Antibody variants against the toxin RelE

The target is the addiction module toxin RelE from Mucilaginibacter: MYRLVVLKSAAEDIKESAKWYEEQKEGLGKRFKSQVLHKLNNVQRNPLLYAVKFSEQFRFAQVDVFPFLIVFEIVGDEVRVNSVFHTSRNPSRF

The starting antibody Fv, numbered sequentially along each chain, is: VH: QVQLVQSGAEVRKPGASVKVSCKASGDSSNTYLISWVRQAPGQGLEWMGSIIVFIDEAAYAQKFQGRVTITADESTSTAYMELSSLRSEDTAIYYCARADIFDRAADSWGKGTLVTVSS VL: DIQMTQSPSTLSASIGDRVTITCRASEGIGSELAWYQQKPGKAPKLLIYKASILHSGAPSRFSGSGSGTDFTLTISSLQPDDFATYYCQQNWNARLTFGGGTKLEIK

Every structure here, and every rise, fall or lack of change in affinity, is a computational estimate rather than a measurement.

1. Heavy S28 grazes target R3, heavy T31 contacts target L4 and V6, heavy I55 lies against target I14, K33 and L37, and heavy E57 forms a salt bridge with target K33. Which way does predicted affinity move with heavy S28->E, T31->L, I55->D and E57->Y together? Sharply downward. No reliable complex emerges. Losing both a hydrophobic contact and a charge pair may be responsible, though no substitution is isolated here.

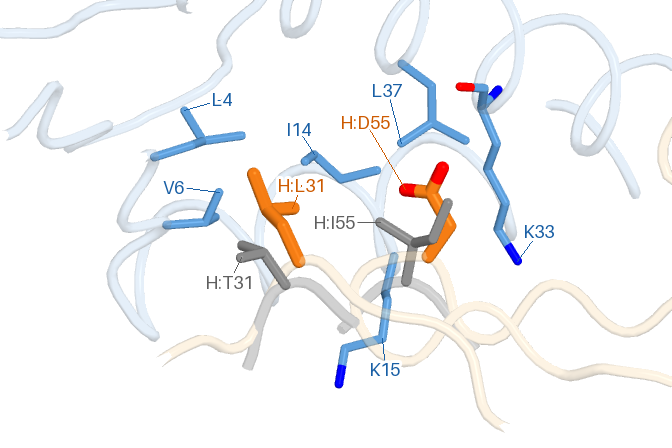
Heavy I55->D and T31->L are overlaid on the earlier pose near target L4, V6, I14, K33 and L37, with old side chains gray, new ones orange and target residues blue. Only one of the repeated predictions is pictured each time, with dashes for its possible hydrogen bonds; some don't hold up in repeat predictions, and the text doesn't count them.

2. Imagine a variant differing only by heavy S29->Y, where the serine brushes target R3. How would its modelled affinity compare? It is roughly unchanged. The tyrosine rests against R3, apparently adding little, and the starting antibody remains the working design.

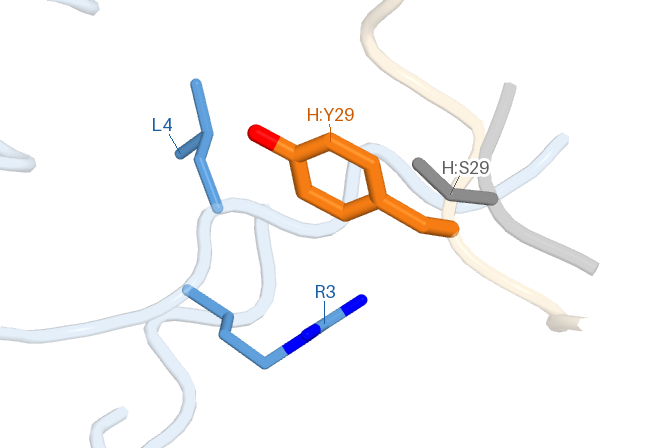
Heavy S29->Y is shown with target R3 and L4.

3. Heavy S29 skims target R3, while heavy F54 sits against target V6, A11, L37 and L40. What affinity change is expected from heavy S29->E with F54->L? None to speak of. The glutamate pairs with R3, the leucine retains only V6 and A11, and heavy T31 loses its hydrogen bond to the target L4 backbone. Gains and losses may cancel, and neither substitution is kept.

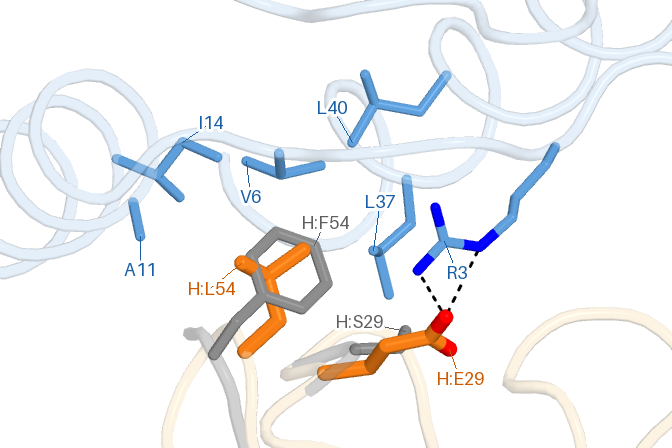
Heavy F54->L and S29->E appear with target R3, V6, A11, L37 and L40.

4. Heavy S28 and I101 lightly touch target R3 and L37 respectively, while the heavy D56 backbone and E57 side chain engage target K33. Do heavy S28->D, D56->N, E57->Q and I101->Y weaken or strengthen predicted binding? They weaken it greatly, leaving no dependable pose. Removing two negative charges near target K30 and K33 is a plausible cause, as is the tyrosine's bulk.

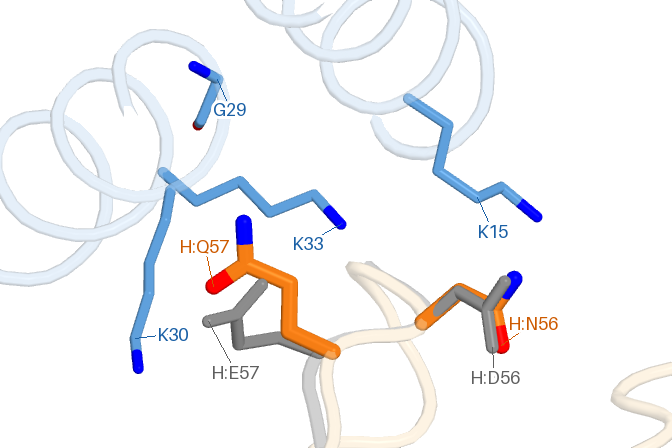
Heavy E57->Q and D56->N are overlaid on the earlier pose beside target K15, K30 and K33.

5. Heavy T31 touches target L4 and V6 and hydrogen-bonds to the L4 backbone, while heavy A59 has no steady contact. Where does computed affinity go with heavy T31->I and A59->T? Upward, and this becomes the working design. The isoleucine contacts only V6, the threonine just reaches target K30, and heavy F54 loses target L40. The heavy A58 backbone gains a hydrogen bond to K30. That bond or a more hydrophobic partner for V6 could explain the gain.

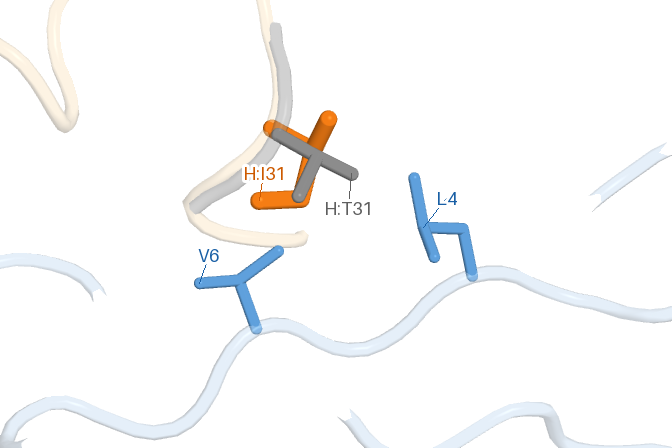
Heavy T31->I is shown with target L4 and V6.

6. Suppose the only substitution is heavy I52->M, at a residue that grazes target L37. How would predicted affinity compare with the working design's? It is far lower, and the complex cannot be placed reliably. So faint a contact does not explain this; perhaps a branched side chain is needed to support the CDR-H2 loop.

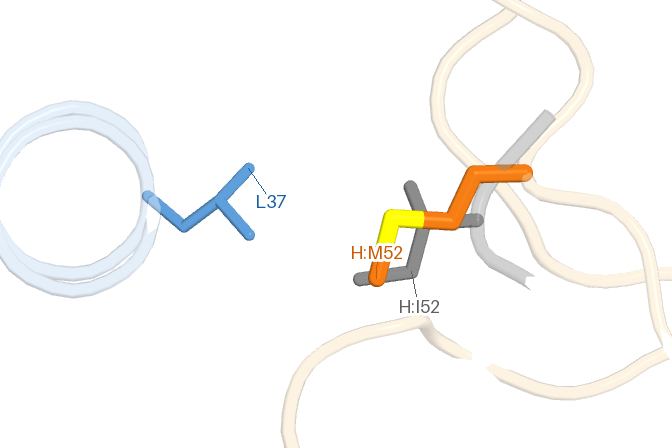
Heavy I52->M is shown with target L37.

7. Heavy F54 lies against target V6, A11 and L37, and heavy F102 against target L4, L40, N41 and Q44. What is the expected affinity change for heavy F54->S with F102->L? A large decrease, with no trustworthy pose. Removing both rings probably leaves the target's hydrophobic surface poorly covered, though their separate shares are unknown.

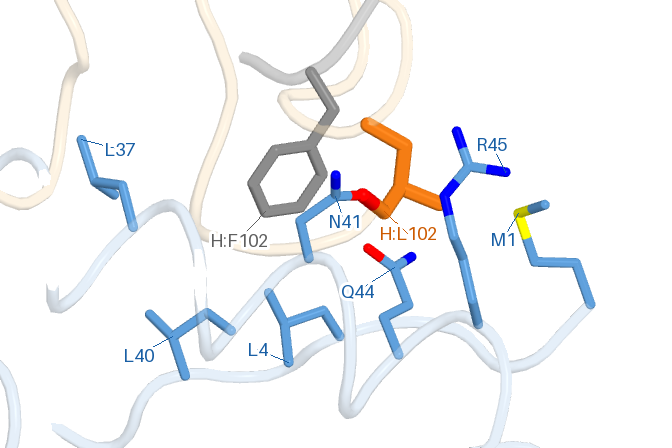
Heavy F102->L appears with target L4, L37, L40, N41 and Q44.

8. Heavy E57 now forms salt bridges with both target K30 and K33. Does heavy E57->P weaken or strengthen modelled binding? It weakens it severely, and no convincing arrangement is found. Proline removes the charge and restricts the backbone, which could also disturb the neighboring hydrogen bonds to these lysines.

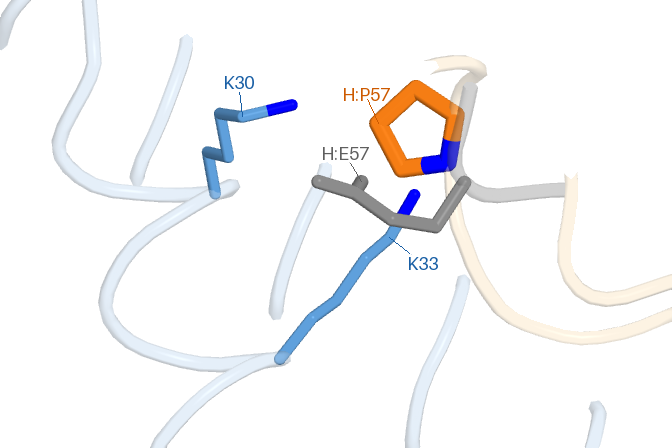
Heavy E57->P is overlaid on the earlier pose beside target K30 and K33.

9. In which direction does predicted affinity move with heavy E57->D, replacing the same glutamate that pairs with target K30 and K33? It rises, and the substitution is carried forward. The aspartate keeps the K30 salt bridge and rests against K33. Fewer salt bridges do not explain a gain, but a shorter acid may fit better or lose less freedom on binding.

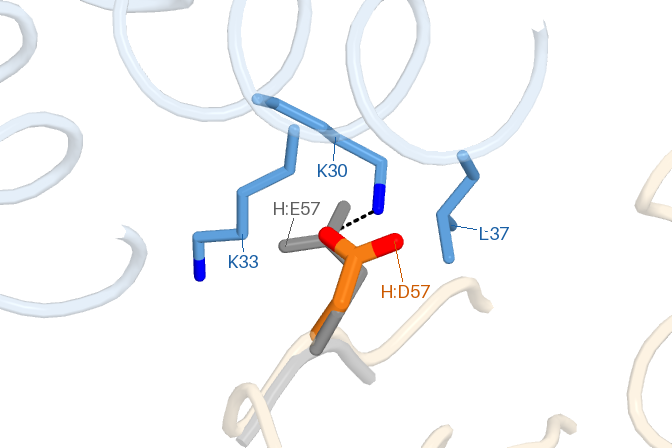
Heavy E57->D is shown with target K30, K33 and L37.

10. Picture a variant with heavy I52->R and F54->L, where the isoleucine brushes target L37 and the phenylalanine contacts target V6, A11 and L37. How would its computed affinity compare? It is much lower, with no credible complex. Since F54->L was tolerated in variant 3, the likelier cause is the long, charged arginine beside a hydrophobic patch.

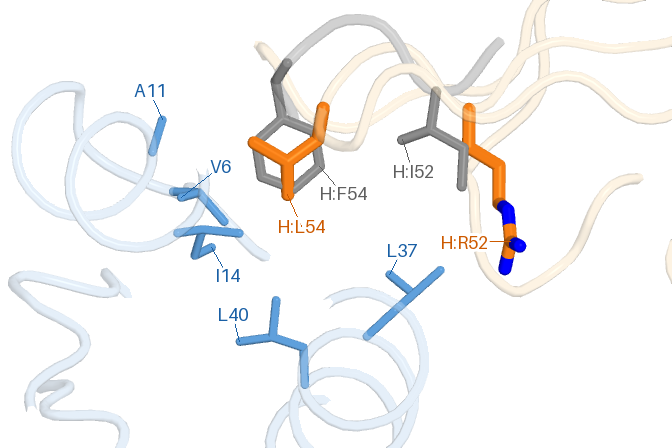
Heavy F54->L and I52->R appear with target V6, A11, I14, L37 and L40.

11. Heavy I101 skims target L37, while heavy D103, light E32 and light W92 make no lasting contact. What affinity change is expected from heavy I101->V and D103->T with light E32->D and W92->F? Essentially none, so the working design stands. Heavy N30 regains a hydrogen bond to the target V6 backbone, and heavy D57 adds a salt bridge to target K33. None of the new residues steadily touches the target, which probably limits their effect.

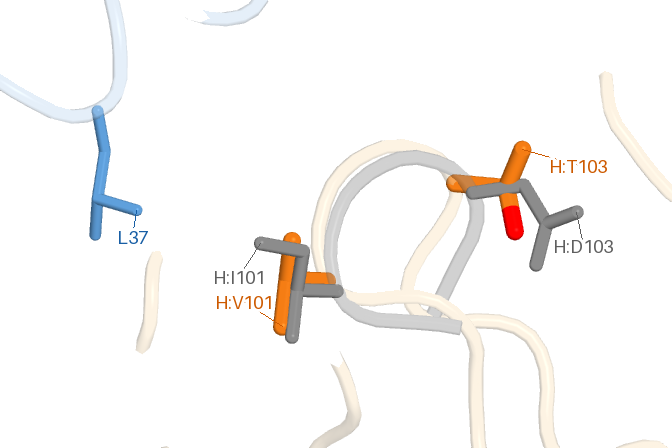
Heavy I101->V and D103->T are shown with target L37.

12. Heavy I55 contacts target I14, K33 and L37, heavy D56 hydrogen-bonds to K33 through its backbone, heavy I101 grazes L37, and heavy F102 covers target L4, L40, N41 and Q44. Do heavy I55->L, D56->F, I101->N and F102->I weaken or strengthen predicted binding? They weaken it greatly, and the antibody docks differently. Heavy L55 meets target A11 and I14, heavy F56 brushes target K15, heavy N101 brushes target S34 and L37, and heavy I102 moves to target K30, K33 and S34. Altering both loops at once seems to undo the original fit.

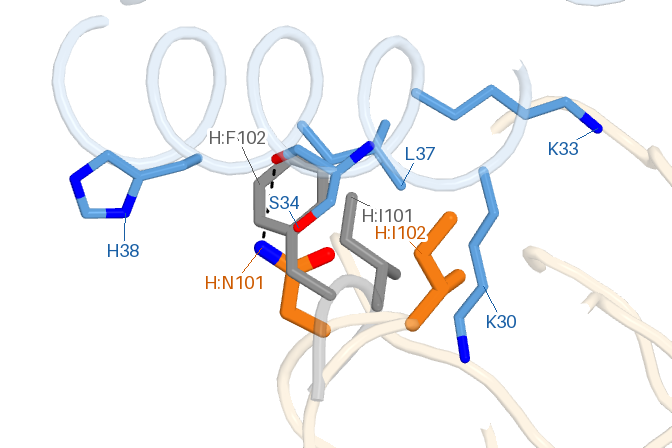
Heavy F102->I and I101->N appear near target K30, K33, S34, L37 and H38, with the old binder overlaid on the new pose.

13. Heavy I55 nestles against target I14, K33 and L37, and its backbone hydrogen-bonds to K33. Which way does modelled affinity go with heavy I55->D alone? Downward. The aspartate forms a salt bridge with K33, but the pose shifts. Heavy F54 loses target V6 and L37, and heavy D56 loses its K33 bond. New contacts from heavy S29 and N30 to the target strand around V6 apparently cannot replace the hydrophobic packing.

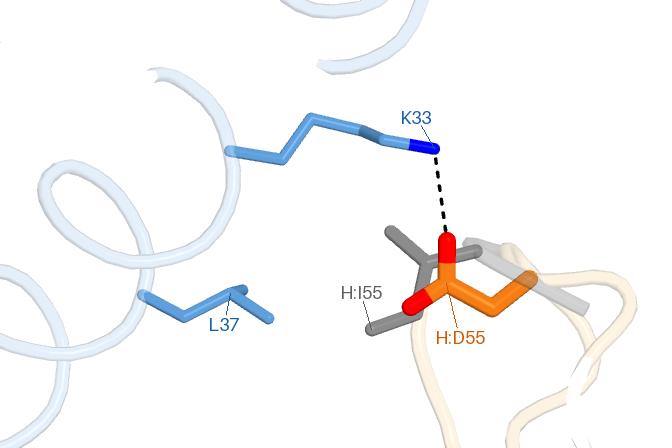
Heavy I55->D appears near target K33 and L37, with the old binder overlaid on the new pose.

14. Consider a variant differing only by light H55->Q, at a residue without steady target contact. How would its predicted affinity compare? It is about the same, and the substitution is not kept. The heavy N30 bond to the target V6 backbone reappears, but the glutamine itself is probably too distant to matter.

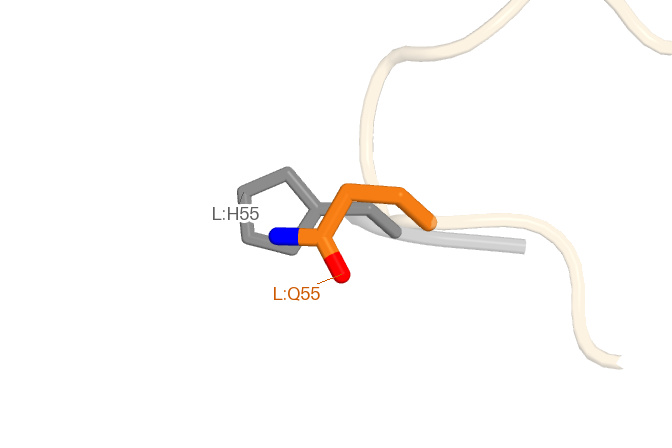
Light H55->Q is shown, with no target residue close enough to draw.

15. What affinity change is expected from heavy I55->F, replacing the isoleucine that meets target I14, K33 and L37? A steep decrease, with no reliable pose. The ring may be too bulky. Taken with the aspartate result, this suggests that the site needs both hydrophobicity and a compact shape.

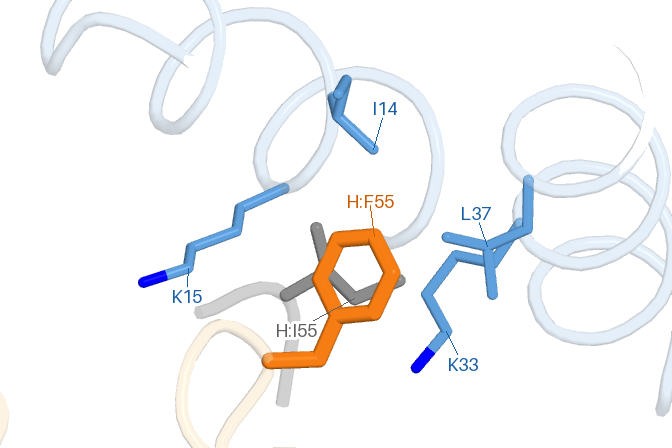
Heavy I55->F is shown with target I14, K15, K33 and L37.

16. Heavy I52 and I101 lightly touch target L37, the heavy A58 backbone hydrogen-bonds to target K30, and light I53 has no steady contact. Do heavy I52->V, A58->T and I101->V with light I53->T weaken or strengthen predicted binding? They strengthen it, and all four are kept. Heavy V52 sits more fully against L37, the other three positions keep their roles, and heavy N30 again bonds to the target V6 backbone. Valine may let the loop settle closer, although no single substitution can be credited.

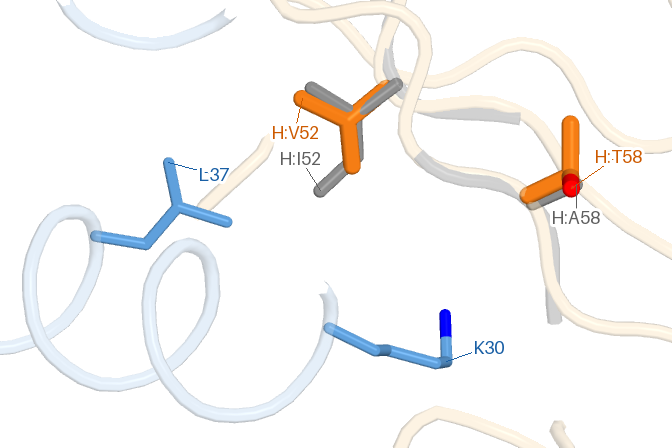
Heavy A58->T and I52->V appear with target K30 and L37.

Variant 16 is the best overall, combining the substitutions of variants 5, 9 and 16. It has a confidently modelled interface and far better predicted binding than the start: VH: QVQLVQSGAEVRKPGASVKVSCKASGDSSNIYLISWVRQAPGQGLEWMGSIVVFIDDTTYAQKFQGRVTITADESTSTAYMELSSLRSEDTAIYYCARADVFDRAADSWGKGTLVTVSS VL: DIQMTQSPSTLSASIGDRVTITCRASEGIGSELAWYQQKPGKAPKLLIYKASTLHSGAPSRFSGSGSGTDFTLTISSLQPDDFATYYCQQNWNARLTFGGGTKLEIK

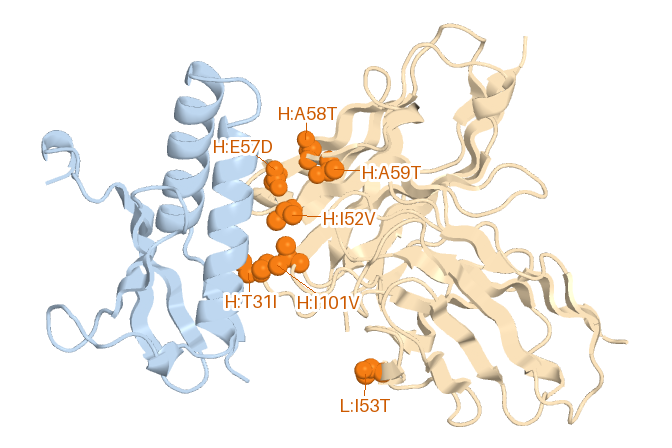
The final complex shows the target in pale blue, the binder in pale orange and the side chains that differ from the start as orange spheres.

What does this target want from a binder? The predictions favor heavy-chain hydrophobic residues covering its strand and helix: I31 on target V6, a compact branched V52 on target L37, and I55 against target I14, K33 and L37. They also favor keeping heavy F54 on target V6 and L37 and heavy F102 on target L4, L40, N41 and Q44, although leucine at heavy 54 is tolerated in one combination.

For the target's lysines, the predictions favor a short acid at heavy 57 pairing with K30. Around it, the backbones of heavy 55, 56 and 58 and the residue at heavy 59 hydrogen-bond to K33 or K30, while heavy E74 pairs with target K15. They disfavor long side chains at heavy 52, aspartate or phenylalanine at heavy 55, proline at heavy 57, and losing both phenylalanines. Extra contact with target R3 brings no evident predicted gain, and the light-chain positions tried stay outside the interface.